Scientist: Two sequences to start from. The target is the dehydratase FabZ from a bacterium of the PVC group.
Target: MRKEIDALLKNFVSDGDAASAELAFPAGFSGFQGHFPEQPVLPGVCQLTLAMVMADRMCGKRMKMGAATNAKFVAMVVPDQPLEIKCTLADGTLSASLTSKGERVGQFKLKVEHA
The binder is a 71-residue miniprotein.
Starting binder: MNIPDIDYDSGKELVFEYRGFRLYFNEEYPDIYFMFLPEGDKEVLMGIFEIKSKEKAIKLFVKHVDDLFGI

Folding the sequences together gives this model.
């Protein structure tokens, strides 16, 4: 799944401590399986996986997730919805914010560790 | 059904636990499985899966967790 998400990222920019990218999940994205057969909605766990893909890019290698905290999933994510993810990385904590057209979608923190 | 309005805590049963994530079933919502991550003294909903088979629901749950951890 990380490779599938990485291939969706557009306009990735990073200064090492902060990064942003744009994406949309196509209807064929594997994360929609079972969520829901006739009304695809991205599960919140896939937002966490997206943030780990951002961490992998920011760090230049595959990173391991340690813990997640302060997770808030505010809005549903549907196929082809335009998204922006913004991340900051400090002391091994990745803070992630996901928006669509300026509206909040999700926000959370992940511990990021070397694999 | 409006996903945010579901009472996920009432009557739920633990189906499987894997790498700190929990999968629940609730009789009030047949064929629906709820994926949670514990956070302190509460849990955060991570996904809801409509799947007729418990075994397939567990397999899908494990796949999401493995993908998240990069396995």
């Amino acid at each position: 799944m990380r490779k599938e998400i990485d291939a969706l990222l557009k306009n990735f920019v990073s200064d090492g401590d902060a990064a942003s990218a744009e994406l949309a999940f196509p209807a064929g994205f594997s994360g929609f399986q079972g969520h829901f057969p006739e009304q695809p909605v991205l599960p919140g766990v896939c937002q966490l996986t997206l943030a780990m893909v951002m961490a992998d890019r920011m760090c230049g290698k595959r990173m391991k997730m340690g813990a997640a905290t302060n997770a808030k999933f505010v809005a549903m994510v549907v196929p082809d919805q335009p998204l922006e993810i913004k991340c900051t990385l400090a002391d091994g904590t990745l803070s992630a914010s996901l928006t669509s057209k300026g509206e909040r979608v999700g926000q959370f923190k992940l511990k990021v560790e070397h694999a | 059904m409006n996903i945010p309005d579901i009472d996920y805590d009432s009557g739920k049963e633990l189906v499987f636990e894997y790498r700190g994530f929990r999968l629940y079933f609730n009789e009030e919502y047949p064929d629906i499985y709820f994926m949670f991550l514990p956070e302190g003294d509460k849990e955060v909903l991570m996904g809801i899966f409509e799947i007729k088979s418990k075994e397939k629901a567990i397999k899908l749950f494990v796949k999401h967790v493995d993908d998240l951890f990069g396995i």
Where do the two meet?

Colleague: On the target, the site includes the N-terminal Met1 and Arg2, the loop around Gln33 to Pro37, the helix from Gly44 to Met52, and the strand residues Lys64 to Phe73. It is largely nonpolar, with exposed backbone along its edges. The binder covers it with strands 3 and 4, its single helix and both chain ends. Every structure and outcome we discuss is computed, not measured, and may be mistaken.

Scientist: I wonder if you could help me understand the effect of p.Ile51Val on how well the binder recognises the target.

Colleague: Recognition is predicted to stay essentially the same, so the reference is unchanged. Residue 51 sits in the loop after strand 4. Isoleucine has no lasting contact there, and valine only brushes the target's Gly34. Removing one carbon from a side chain that does so little probably matters little.

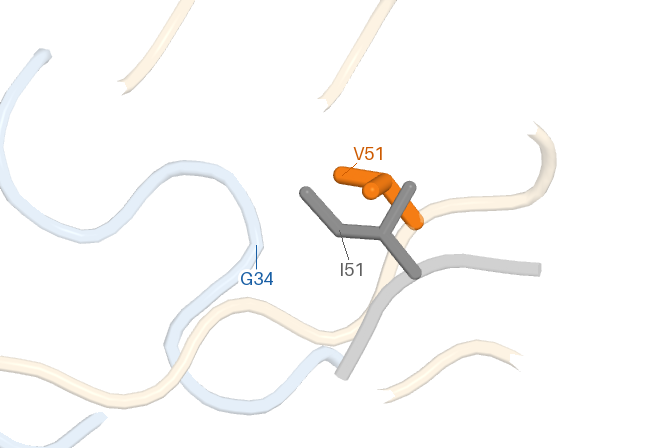
Close-up of p.Ile51Val, with the old side chain in gray, the new one in orange and the target's Gly34 in blue. In every panel, a dashed line is a polar contact in that particular model; a bond that most other predictions lack is treated as absent in the text.

Scientist: Evaluate the effect of p.Leu37Phe/p.Glu39Gln/p.Asp67Thr on the affinity of the binder for the target.

Colleague: Affinity is predicted to decrease, so none of the three is kept. In the reference, Leu37 on strand 3 lies against the target's Ala68. Nearby, Glu39 covers Thr69 and its side chain hydrogen-bonds to the backbone of Asn70. Asp67, on the helix, rests on the target's Met1, and its own backbone bonds to Arg2. The variant has no reliable modelled pose, so its new contacts can't be read, and the loss can't be pinned on any one replacement.

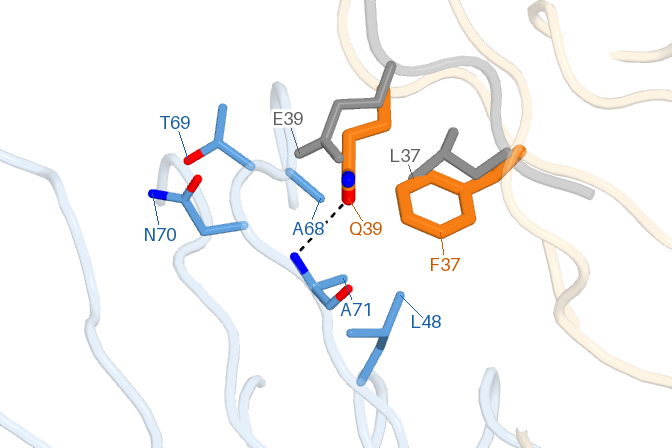
Close-up of p.Leu37Phe and p.Glu39Gln, with the target's Leu48, Ala68, Thr69, Asn70 and Ala71.

Scientist: Is the binder a worse one after p.Met46Leu than the reference is?

Colleague: No, it is predicted to bind far better, and Leu46 joins the reference. Residue 46 is in the middle of strand 4. Both side chains sit against the target's Val45, Leu48 and Phe73, and the backbone pairing with Gly44 and Val45 is kept. Leucine is less flexible than methionine, which may help in a nonpolar spot. Elsewhere, the side chains of Glu39 and Asp67 gain hydrogen bonds to target backbone, at Ala71 and Met1. Still, the contacts don't fully account for so large a gain.

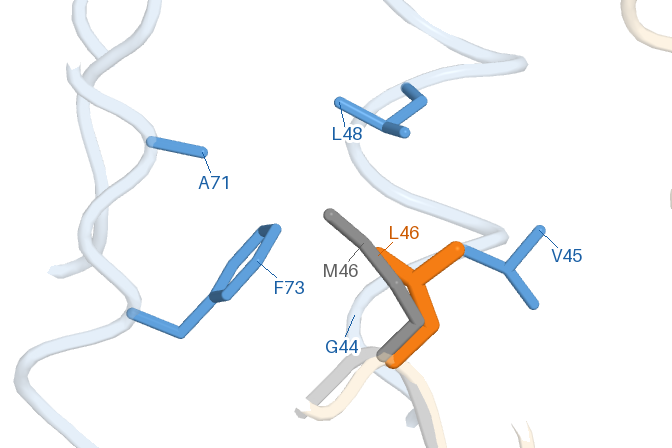
Close-up of p.Met46Leu, with the target's Gly44, Val45, Leu48, Ala71 and Phe73.

Scientist: Would swapping the reference for the p.Pro4Lys/p.Glu39Ile variant improve our hit against the target?

Colleague: Yes, a plain improvement is predicted, and both replacements carry forward. Pro4, in the N-terminal loop, has no lasting contact in the reference, whereas Lys4 lies along the target's Met76. On strand 3, Glu39 gives up its side-chain hydrogen bonds to the backbone of Asn70 and Ala71. Ile39 instead covers Ala68, Thr69, Asn70 and Ala71. A nonpolar side chain probably suits that surface better than a charged one, though the pair was tried together and the credit can't be divided.

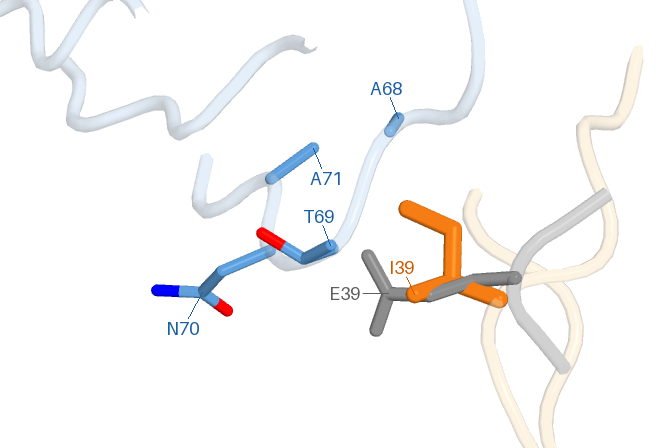
Close-up of p.Glu39Ile, with the target's Ala68, Thr69, Asn70 and Ala71.

Scientist: How does p.Phe25Lys/p.Glu50His/p.Phe69Lys change recognition of the target?

Colleague: Recognition is predicted to improve plainly, and all three enter the reference. The clearest change is near the end of the helix. Phe69 touches the target only lightly, while the side chain of Lys69 hydrogen-bonds to the backbone of Met65 and Gly66, and its backbone pairs with Met65. On strand 4, His50 keeps the backbone pairing with Gly34 and lies against Phe36 as well as Pro37. Residue 25, on strand 2, has no lasting contact either way. Lysine's reach and polarity may explain part of the gain, but the three were never separated.

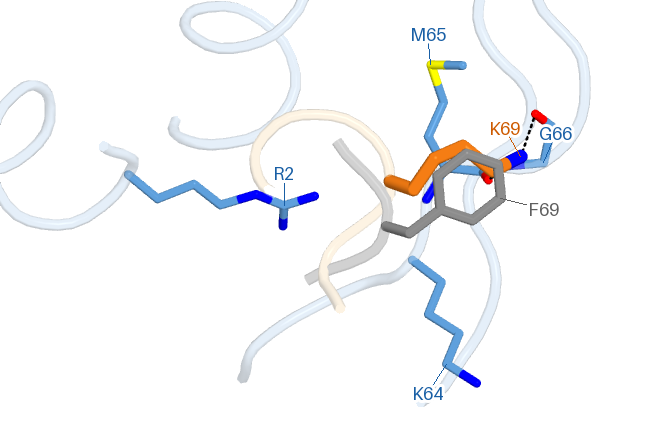
Close-up of p.Phe69Lys, with the target's Arg2, Lys64, Met65 and Gly66.

Scientist: What does p.Tyr8Pro/p.Leu45Asn/p.Glu55Arg do to affinity?

Colleague: No discernible effect is predicted, and the reference stands. Residue 8, in a loop, and residue 55, on the helix, have no lasting contact before or after. Residue 45, on strand 4, grazes the target's Phe73 as leucine and as asparagine alike. Some hydrogen bonds near the binder's N-terminus shift, with no net benefit. Positions this far from the target probably have little direct say in binding.

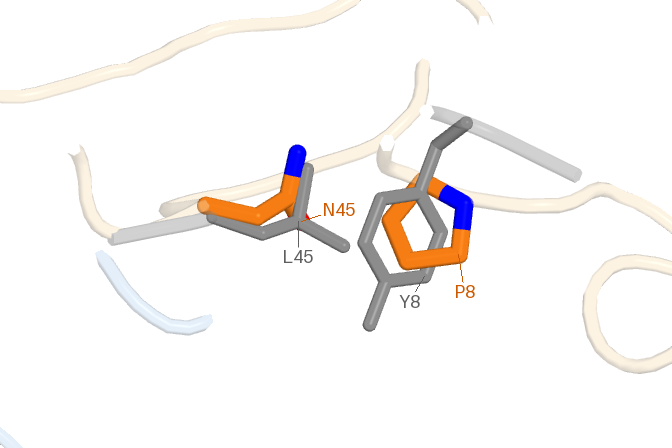
Close-up of p.Tyr8Pro and p.Leu45Asn, with no target residue close enough to be drawn.

Scientist: After p.Leu45Asn/p.Val62Lys/p.Asp67Ala, is this a worse binder than the reference?

Colleague: Yes, it is predicted to bind worse, and the reference stays. The contacts don't explain why. Asn45 still grazes Phe73, residue 62 on the helix touches nothing on the target in either form, and Ala67 keeps both the packing on the target's Met1 and the backbone bond to Arg2. Asn45 was harmless in the previous step, though in other company. Lys62 is new, but it hasn't been tested alone.

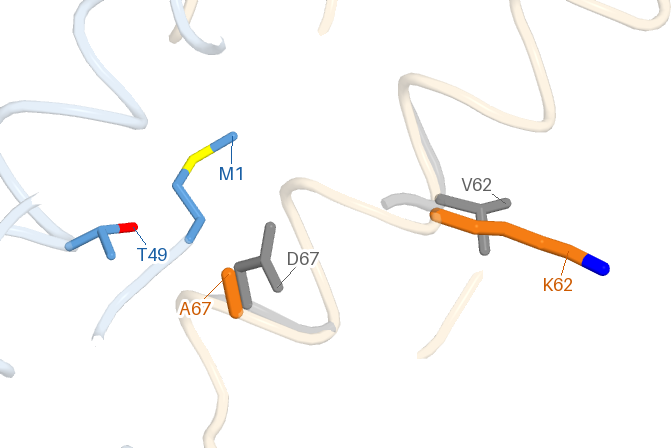
Close-up of p.Val62Lys and p.Asp67Ala, with the target's Met1 and Thr49.

Scientist: Would p.Tyr33Phe be an upgrade on the reference?

Colleague: No, the prediction is a lateral change, and Tyr33 stays. Residue 33 is on strand 3 without a lasting target contact. The replacement removes one hydroxyl and keeps the aromatic ring, so a neutral result is unsurprising.

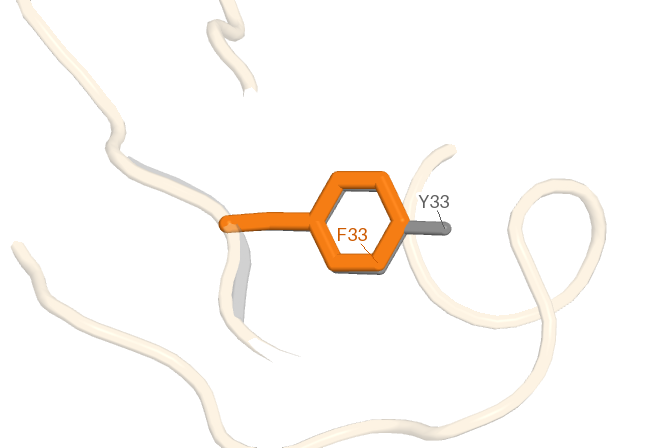
Close-up of p.Tyr33Phe, with no target residue close enough to be drawn.

Scientist: Help me understand p.Pro30Lys/p.Gly47Ala/p.Asp67Ala. Does recognition change?

Colleague: It is predicted to look essentially the same, so nothing is carried forward. Residue 30, in a loop, is clear of the target. On strand 4, Gly47 brushes Pro43, and Ala47 adds only faint touches to His35 and Val45. Ala67 again keeps the contacts with Met1 and Arg2. One added methyl group at 47 is probably too small a change to matter.

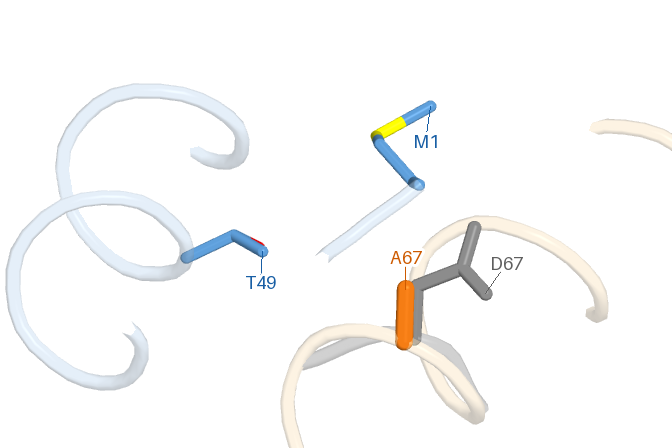
Close-up of p.Asp67Ala, with the target's Met1 and Thr49.

Scientist: Evaluate p.Lys4Phe/p.Leu46Ile/p.Ile48Leu for its effect on affinity.

Colleague: No discernible effect is predicted, and the reference holds. Phe4 lies on Met76 as Lys4 does. Ile46 keeps the backbone pairing and the packing on Val45, Leu48 and Phe73. Leu48, also on strand 4, still covers the target's Phe36. The two strand replacements exchange nonpolar side chains of equal size, which may be why little changes.

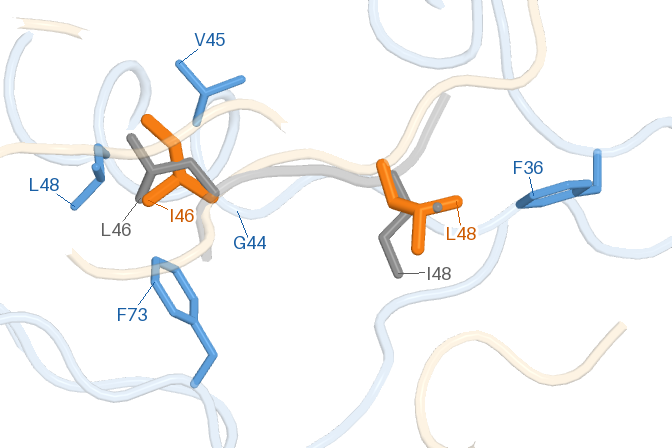
Close-up of p.Leu46Ile and p.Ile48Leu, with the target's Phe36, Gly44, Val45, Leu48 and Phe73.

Scientist: Is the binder worse than the reference after p.Leu46Arg?

Colleague: Yes, it is predicted to bind far worse, and Leu46 stays. This is a single replacement, so the loss belongs to it. Leucine sits among Val45, Leu48 and Phe73, and arginine would bring a long, charged side chain to that nonpolar spot, which is the likely trouble. The variant's own pose is too uncertain to read contacts from.

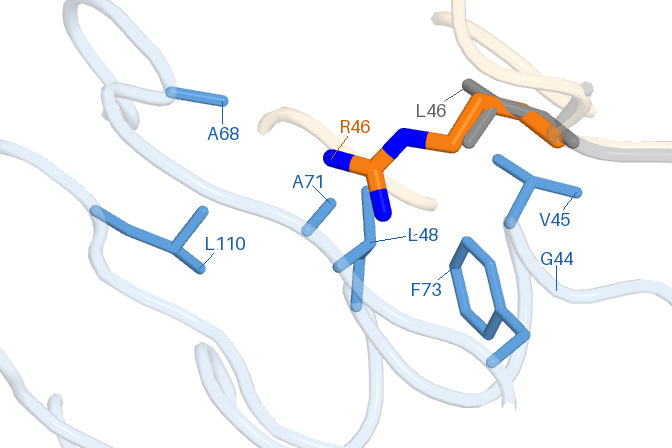
Close-up of p.Leu46Arg laid onto the earlier design's pose, with the target's Gly44, Val45, Leu48, Ala68, Ala71, Phe73 and Leu110.

Scientist: Would swapping the reference for the p.Tyr8Pro variant improve our hit?

Colleague: No, it is predicted to be a lateral change, and Tyr8 remains. Alone, as in the earlier combination, Pro8 has no lasting target contact. Backbone bonds from the binder's Met1 and Ile3 to the target's Gln39 disappear while Phe49 gains packing on His35, and the prediction barely registers the exchange.

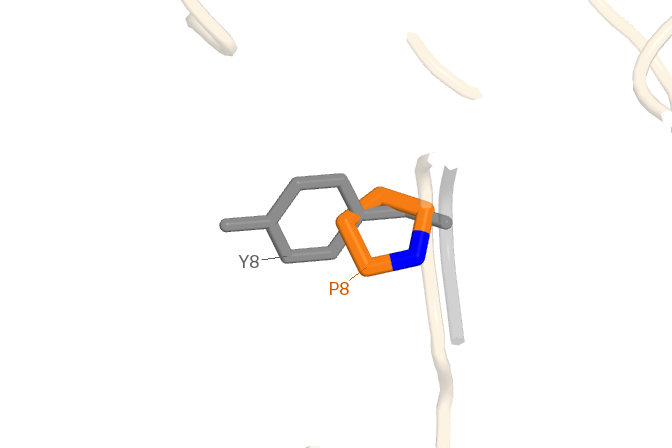
Close-up of p.Tyr8Pro, with no target residue close enough to be drawn.

Scientist: And p.Phe36Met/p.Asp67Ala, how does that affect recognition?

Colleague: Recognition is predicted to be essentially unchanged, and neither replacement is kept. Residue 36, on strand 3, has no lasting target contact in either form. Ala67 keeps its backbone bond to Arg2 but no longer packs on Met1, a loss that seems to cost little.

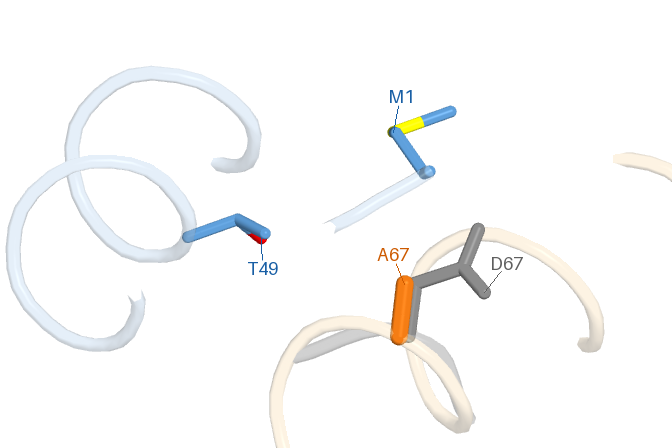
Close-up of p.Asp67Ala, with the target's Met1 and Thr49.

Scientist: What is the effect of p.Val44Tyr/p.Leu60His/p.Leu68Trp on affinity?

Colleague: Affinity is predicted to decrease greatly, and all three are dropped. Each replaces a nonpolar contact residue. Val44 on strand 4 lies on Phe73, and Leu60 on the helix covers Gln33. Leu68, also on the helix, fits against Val45, Leu48, Thr49 and Met65. Tyrosine and tryptophan are much bulkier and may not fit. With no trustworthy pose and three replacements at once, the blame can't be assigned.

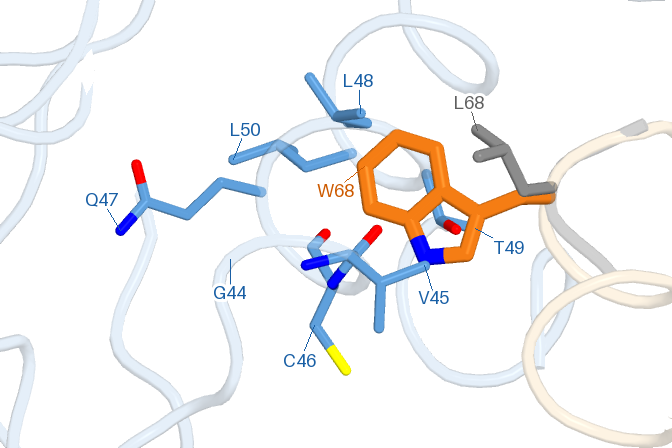
Close-up of p.Leu68Trp laid onto the earlier design's pose, with the target's Gly44, Val45, Cys46, Gln47, Leu48, Thr49 and Leu50.

Scientist: Does p.Arg19His/p.Glu55Arg/p.Asp67Ala make a worse binder than the reference?

Colleague: No, it is predicted to bind about the same, so the reference is unchanged. Residue 19, in a loop, and residue 55 have no lasting target contact before or after. Ala67 keeps its packing on Met1 and its backbone bond to Arg2, which an alanine backbone can supply as well as an aspartate one.

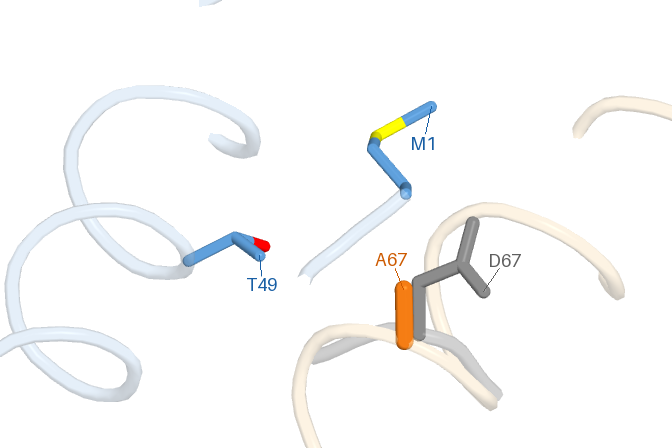
Close-up of p.Asp67Ala, with the target's Met1 and Thr49.

Scientist: Would p.Gly47Ala/p.Asp67Ala be a better hit?

Colleague: No, another lateral change is predicted, and neither is adopted. Ala47 only grazes Pro43 and Val45, and Ala67 holds its usual contacts. A few neighbouring contacts fall away, including Leu68 on Thr49, without a visible penalty.

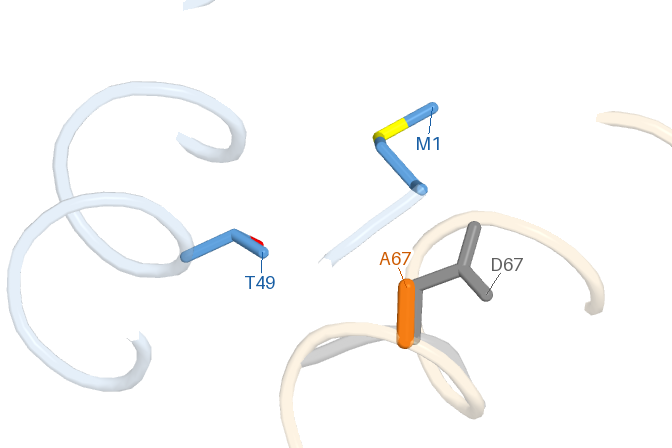
Close-up of p.Asp67Ala, with the target's Met1 and Thr49.

Scientist: Finally, p.Arg19His/p.Asp67Ala. Any effect on recognition?

Colleague: Essentially none is predicted, and the reference stays as it was. Residue 19 remains away from the target, and Ala67 keeps its contacts with Met1 and Arg2.

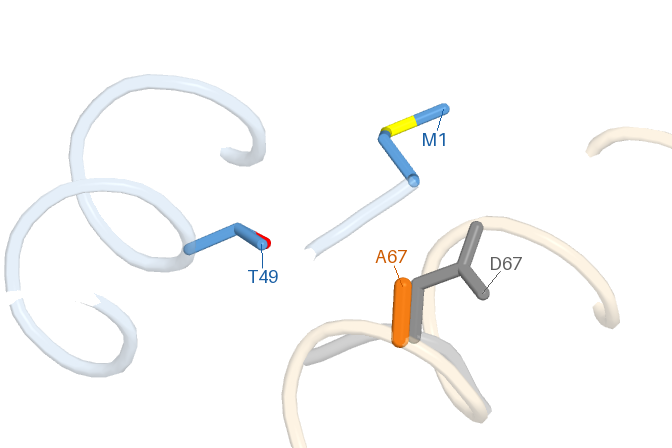
Close-up of p.Asp67Ala, with the target's Met1 and Thr49.

Scientist: So which design stands at the end?

Colleague: The one carrying p.Pro4Lys/p.Phe25Lys/p.Glu39Ile/p.Met46Leu/p.Glu50His/p.Phe69Lys, predicted to bind far better than the starting binder.
Final binder: MNIKDIDYDSGKELVFEYRGFRLYKNEEYPDIYFMFLPIGDKEVLLGIFHIKSKEKAIKLFVKHVDDLKGI

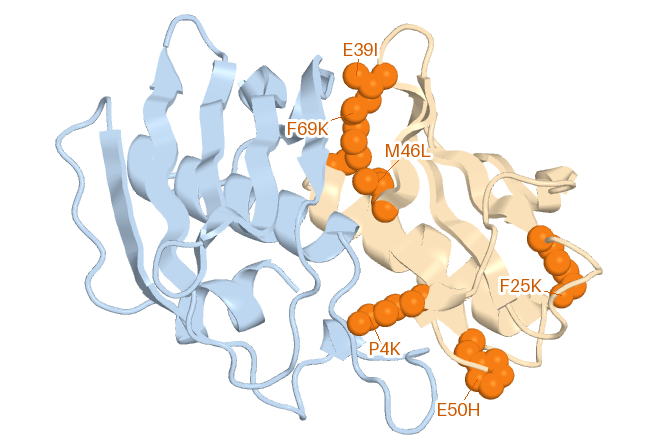
The whole final complex, with the target in pale blue, the binder in pale orange and the side chains that differ from the start as orange spheres.

Scientist: What does this target want from a binder?

Colleague: The predictions favor a nonpolar strand 4 laid against Val45, Leu48 and Phe73. Position 46 is the clearest case: leucine is favored over methionine, isoleucine seems tolerated alongside other replacements, and arginine is strongly disfavored. Position 48 accepts isoleucine or leucine over Phe36. At position 39, isoleucine looks better suited than glutamate to the surface from Ala68 to Ala71, although it arrived together with Lys4.

The edges can take polar groups. Lys69 reaches the target's backbone at Met65 and Gly66, and His50 sits by Phe36 and Pro37 while its backbone pairs with Gly34, though their separate shares are unknown. At position 4, lysine and phenylalanine both cover Met76.

Keep Val44, Leu60 and Leu68, since replacing them together with tyrosine, histidine and tryptophan is predicted to be very costly, even if we can't say which matters most. Position 67 is forgiving of alanine in most combinations, probably because its backbone makes the bond to Arg2. Replacements at 8, 19, 33, 36 and 55, away from the target, gain nothing here. Lack of contact is no guarantee of safety, though: the one losing combination with Ala67 also carried Lys62, which deserves a test by itself.